# Reading mutations at the interface of a minibinder and a RelE/ParE toxin

The target, a type II toxin-antitoxin system RelE/ParE family toxin from Thalassolituus, or possibly one domain of it: MNGFRVSNAAMNDLRGVAACTERTWGGQQRRDYLRRIDETFHFLANNPSLGSHCDYIAADLRKYPCGSHVIYYELDATGIFVVRVLHREMDVSAEIG

The starting design, an 83-residue minibinder: MSSSEAKRRLKERALKRFRELAEDNGYTLTPTQERLLERGVERKVADMSPEEAESQLDELMDIFEKLLRSGNDAAINSFLRII

The site on the target combines a helical face (R36, T40, F43), strand residues Y64 and P65, and loops bearing L50, G67 and R88. The binder meets it with helices 2, 3 and 4 and a connecting loop. All structures and binding outcomes here are computed, with no experiment behind them.

Each trial mutates the reference, meaning the best design so far, beginning with the starting design.

## 1. M48W

The binder's loop residue M48 packs against target R88. If M48W is made, binding is likely to be comparable, so the reference stays.

The tryptophan lies against target G67 and S68 instead. Among other shifts, the salt bridge to target R88 passes from binder E52 to binder E59. The interface seems to trade contacts without a net gain.

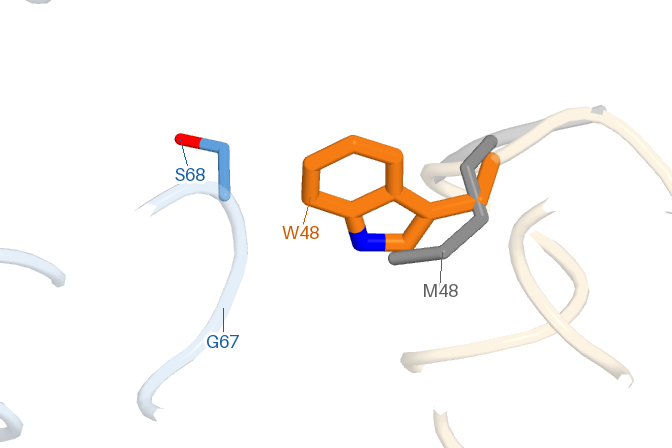
M48W near target G67 and S68, with the old binder laid onto the new pose; close-ups show the old side chain gray, the new one orange and target residues blue. Each close-up shows one of several predicted models, with close polar atoms joined by dashes; the discussion ignores those that don't recur across predictions.

## 2. Q56R

Q56, on binder helix 3, rests against target P65. Were the binder to take on Q56R, the predicted result would be weaker binding.

The variant has no reliable pose and is dropped. A longer, positive side chain may be unwelcome so close to target R88.

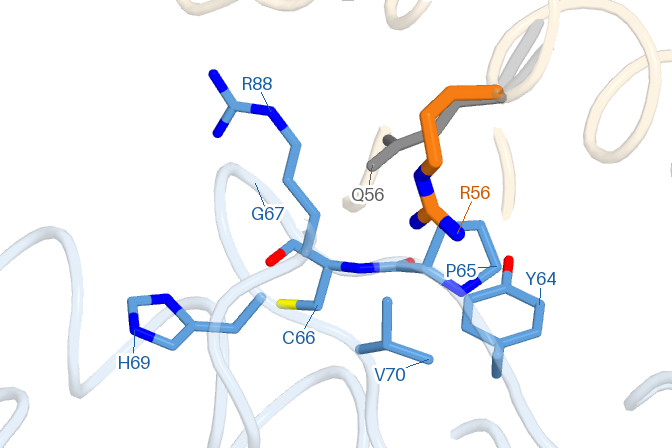
Q56R laid onto the earlier design's pose, with target P65, G67 and R88 among the residues drawn.

## 3. A75F

A75, on binder helix 4, only grazes target F43 and N47. The A75F variant is predicted to bind worse and is set aside.

No dependable complex emerges. Light contact need not mean an empty pocket, and there may be no room for a ring here.

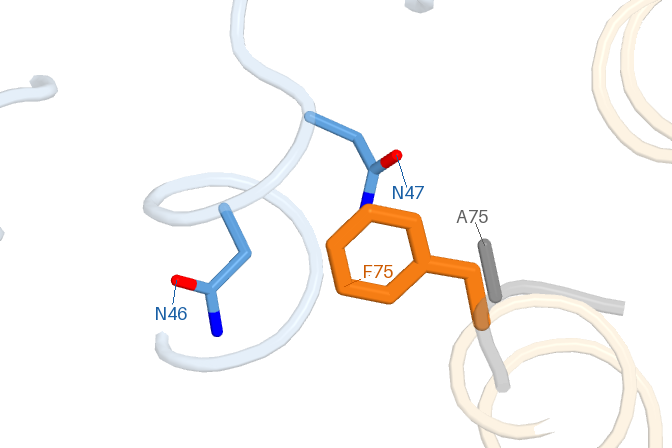
A75F beside target N46 and N47.

## 4. F79H

F79, also on binder helix 4, packs against target F43. Under F79H, predicted binding is worse, so phenylalanine stays.

The binder can no longer be placed with confidence. Histidine keeps a ring but is smaller and more polar, probably a poor partner for this hydrophobic patch.

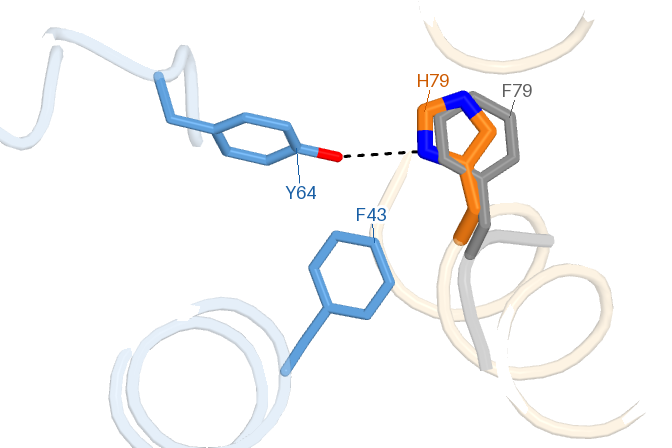
F79H with target F43 and Y64.

## 5. M48P

This trial returns to the binder's M48 and its contact with target R88. Relative to the reference, M48P seems to leave predicted complex formation unaffected, and it is not adopted.

Proline makes no lasting contact with the target. Other binder residues adjust: K44 hydrogen-bonds to the backbone of target G67, and Q56 moves from target P65 to R88. Methionine's own contact appears dispensable.

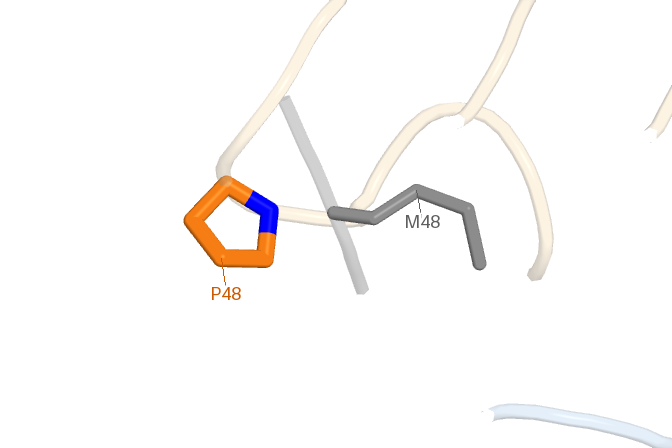
M48P, with the old binder laid onto the new pose and no target residue near enough to draw.

## 6. L67F

L67, on binder helix 3, packs against target L50. If L67F is made, binding is likely to be poorer, and leucine is retained.

The modelled complex is too uncertain to interpret. Both side chains are hydrophobic, so the ring's bulk or flat shape is the likelier problem.

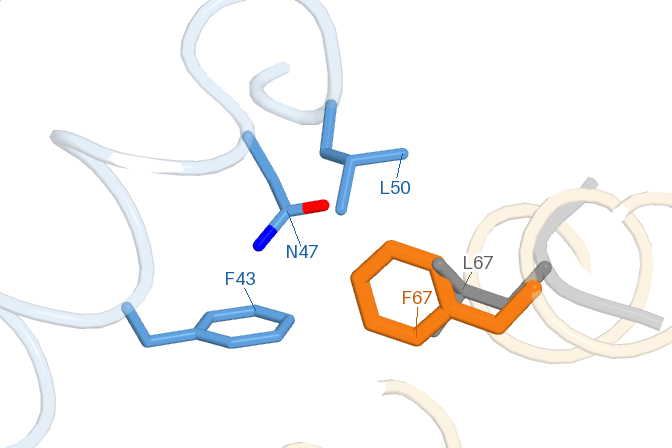
L67F laid onto the earlier design's pose, with target F43, N47 and L50.

## 7. A75L

The binder's A75 brushes target F43 and N47. Were the binder to take on A75L, the expected result would be a loss of binding strength, so alanine stays.

Again there is no trustworthy pose. Aromatic and aliphatic replacements both fare badly, suggesting that the position needs to be small.

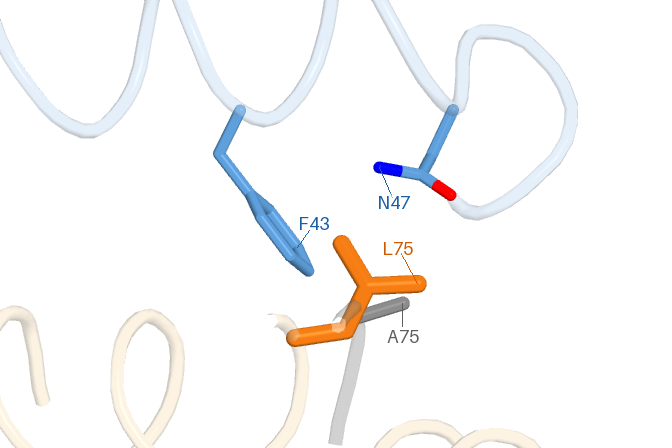
A75L beside target F43 and N47.

## 8. L67A

Here the binder's L67, which touches target L50, is cut back to alanine. The L67A variant is predicted to bind worse and is discarded.

Its placement on the target is unresolved. Alanine probably leaves a gap, and together with L67F this points to a space of about leucine's size.

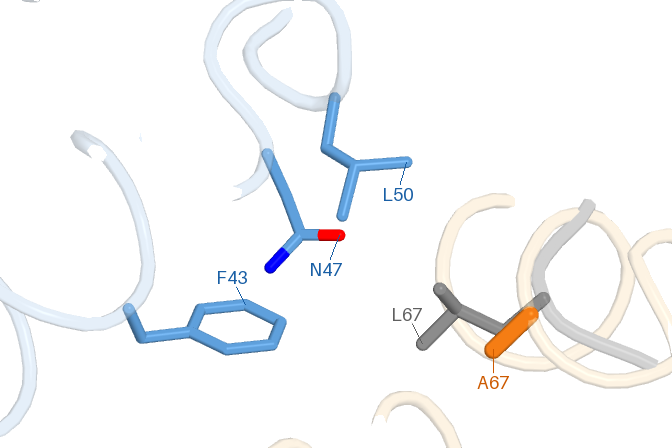
L67A laid onto the earlier design's pose, with target F43, N47 and L50.

## 9. I82E

I82, on binder helix 4, packs against target T40 and F43. Under I82E, computed binding is worse, and the reference stands.

No convincing pose is found. Glutamate would put a charge against a largely nonpolar surface and near target E39, either of which could be costly.

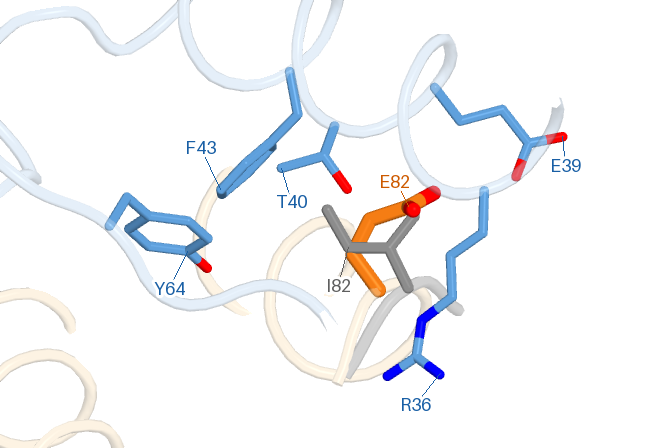
I82E with target R36, E39, T40, F43 and Y64.

## 10. E59R

E59, on binder helix 3, makes only glancing contact with target K63 and P65. Relative to the reference, E59R seems to disfavor the predicted complex and is not kept.

The variant lacks a well-defined pose. Reversing the charge near target K63 may turn attraction into repulsion.

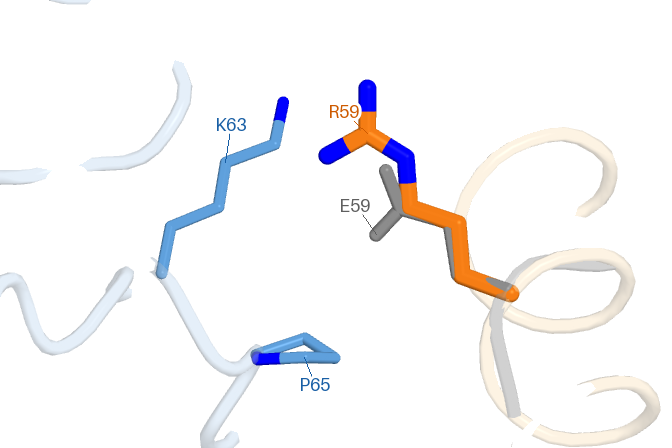
E59R laid onto the earlier design's pose, with target K63 and P65.

## 11. K44N

K44, on binder helix 2, lies at the edge of contact with target C66 and G67. If K44N is made, binding is likely to be far better. This variant becomes the reference.

The asparagine itself only skims target R36. The new bonds form elsewhere, as the backbones of binder I82 and I83 hydrogen-bond to R36. Removing a long, positive side chain may let that arginine settle against the binder's C terminus, an indirect effect.

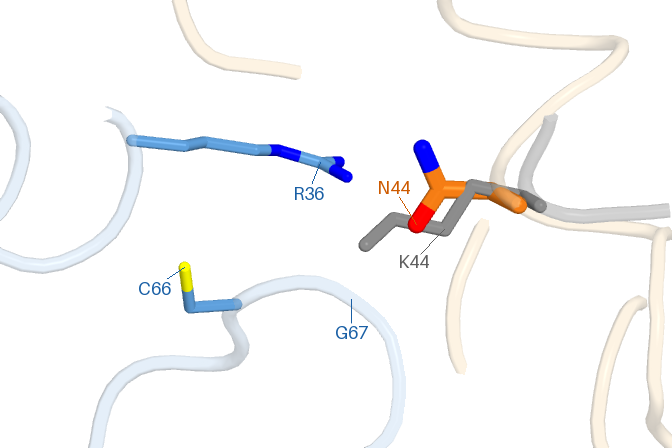
K44N with target R36, C66 and G67.

## 12. L60A

L60, on binder helix 3, packs against target P65. Were the binder to take on L60A, the predicted result would be a large loss of binding. Leucine stays.

Alanine has no stable contact with the target. Neighboring binder E59 also loses the hydrogen bond to target S52 and the packing on P65 that it has in the current reference. Leucine probably seats this whole stretch of helix on the proline ring.

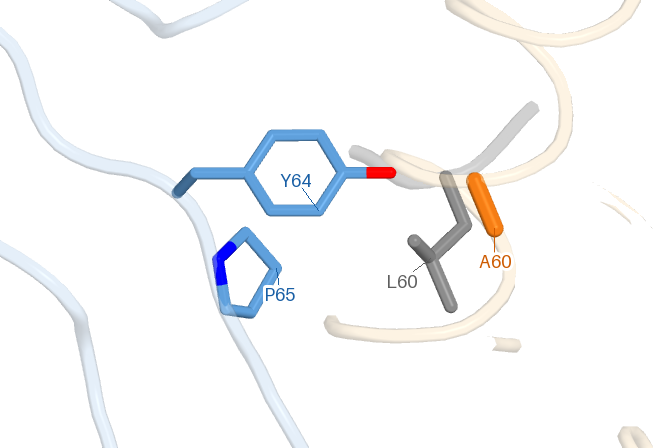
L60A with target Y64 and P65.

## 13. I83L

I83, the binder's last residue, hydrogen-bonds through its backbone to target R36. The I83L variant is predicted to bind better and becomes the reference, with K44N carried along.

Leucine keeps the same backbone bond, while binder M48 loses its contact with target R88. These contacts do not explain the gain. Moving the side-chain branch away from the backbone might ease the fit of the chain's end.

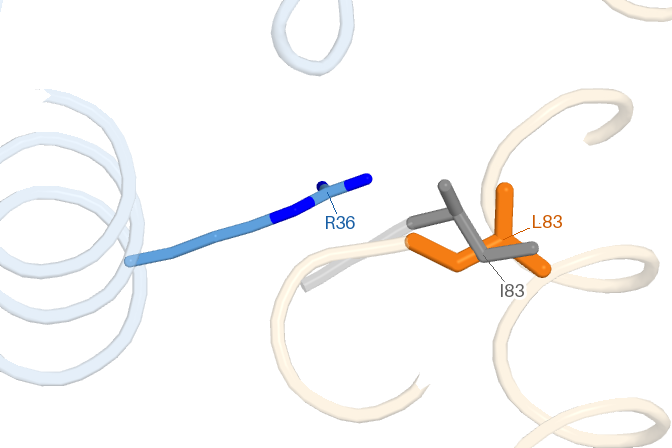
I83L beside target R36.

## 14. S78Q

S78, on binder helix 4, lies against target F43. Under S78Q, predicted binding is essentially unchanged, so serine remains.

Glutamine also packs on F43. Elsewhere, binder M48 regains target R88 while binder Q56 loses its hydrogen bond to that arginine. The position appears to have room for a longer polar side chain without profiting from it.

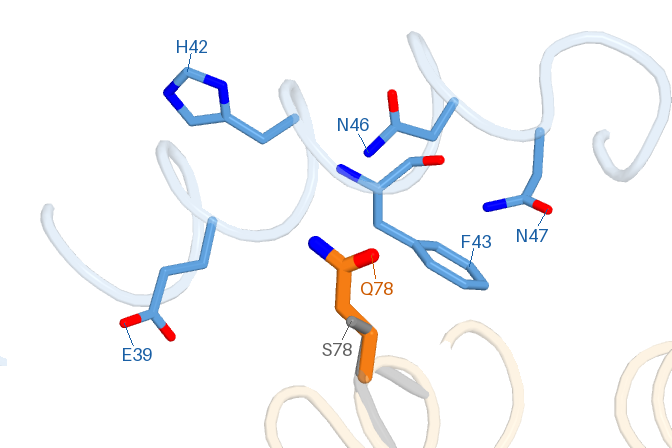
S78Q with target E39, H42, F43, N46 and N47.

## 15. L67M

In the current reference, the binder's L67 touches both F43 and L50 of the target. Relative to that design, L67M seems to disfavor complex formation in the model and is dropped.

Methionine reaches the same partners, and binder M48 regains target R88, so the contacts alone do not account for the loss. With phenylalanine and alanine also worse, leucine's compact, branched shape probably fits best.

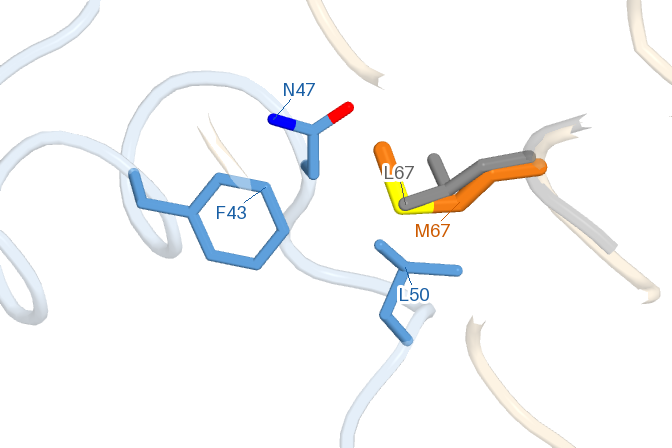
L67M with target F43, N47 and L50.

## 16. R43D

R43, on binder helix 2, packs against target R36 despite their like charges. If R43D is made, binding is likely to be poorer, and arginine is kept.

Aspartate offers the opposite charge but scarcely reaches R36. Arginines can stack against one another, and such packing may be worth more here than a distant attraction.

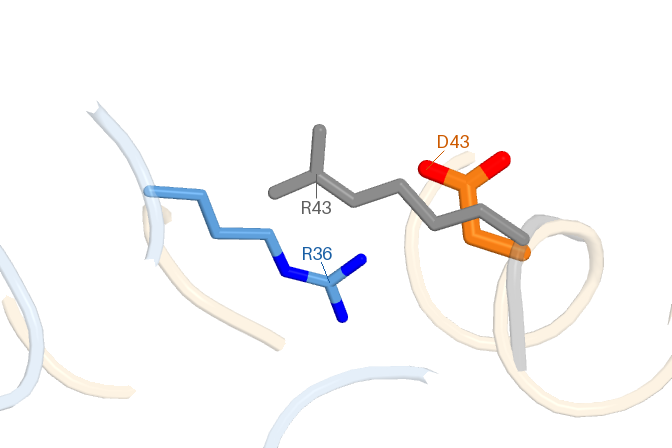
R43D beside target R36.

## 17. E59D

The binder's E59 now hydrogen-bonds to target S52 and packs against P65. Were the binder to take on E59D, the expected result would be weaker binding, so glutamate stays.

Aspartate holds no persistent target contact, and the return of binder M48 to target R88 does not compensate. The charge is preserved, so reach probably matters. Taken with E59R, this suggests a need for both glutamate's length and its acidic tip.

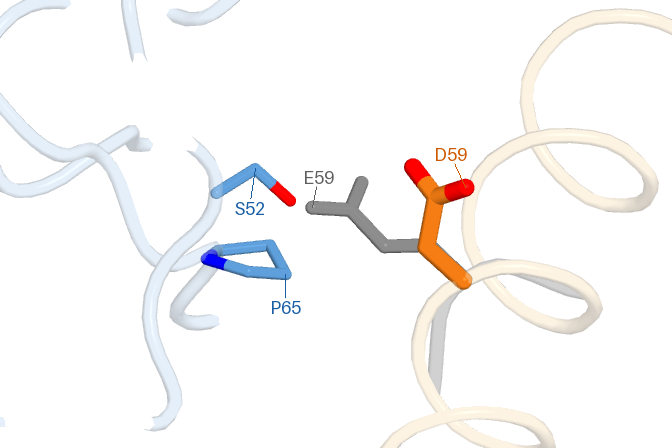
E59D with target S52 and P65.

## 18. M48L

In the reference, the binder's M48 now only brushes target G67. The M48L variant is predicted to bind about the same and is not adopted.

Leucine packs against target S68 and R88. As with tryptophan and proline, changing this loop residue's contacts makes little apparent difference.

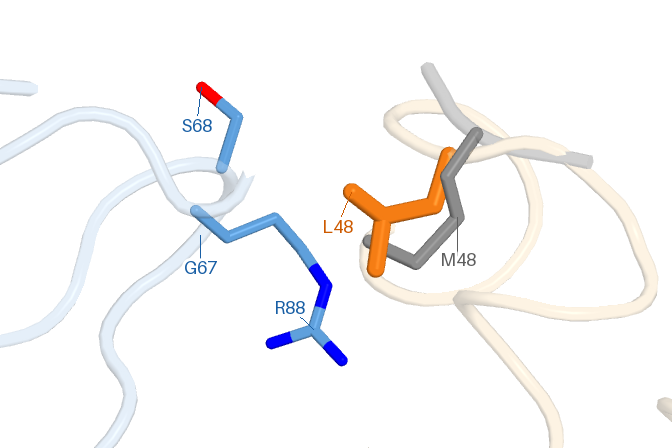
M48L with target G67, S68 and R88.

## What this target wants from a binder

The best design overall is K44N+I83L: MSSSEAKRRLKERALKRFRELAEDNGYTLTPTQERLLERGVERNVADMSPEEAESQLDELMDIFEKLLRSGNDAAINSFLRIL

Its modelled interface is confident, and its predicted binding is far better than the starting design's.

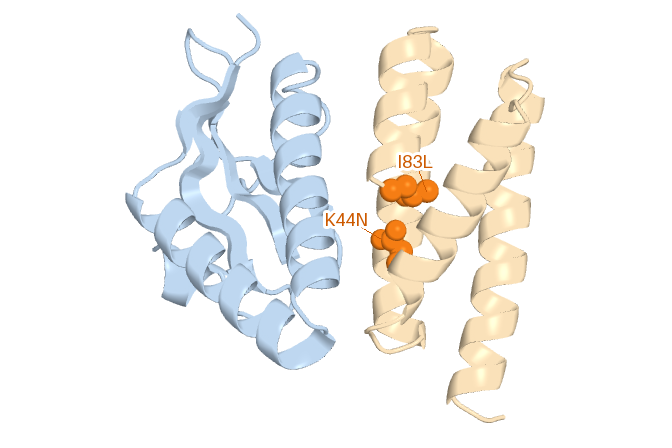
The whole final complex, with the target pale blue, the binder pale orange and side chains that differ from the start as orange spheres.

The predictions favor closely fitted hydrophobic side chains over the target's F43, L50 and P65. On the binder, that means leucine at 60 against P65, leucine at 67 against F43 and L50, and F79 and I82 against F43. Binder I63 and K66 also lie on L50, but they are untested.

Around this core, the predictions favor glutamate at binder position 59, long enough to reach target S52, and glutamine at 56, which hydrogen-bonds to target R88 and the G67 backbone. Target R36 is best served by arginine packing from binder position 43 and by backbone hydrogen bonds from 82 and 83. Those bonds appear with asparagine at 44, and leucine is preferred to isoleucine at 83.

Binder position 48 tolerates varied side chains, and 78 accepts serine or glutamine. The changes predicted to hurt are bulk at 75, shortening at 59 or 60, any tested replacement of L67, arginine at 56 or 59, aspartate at 43, and polar or charged side chains at 79 and 82.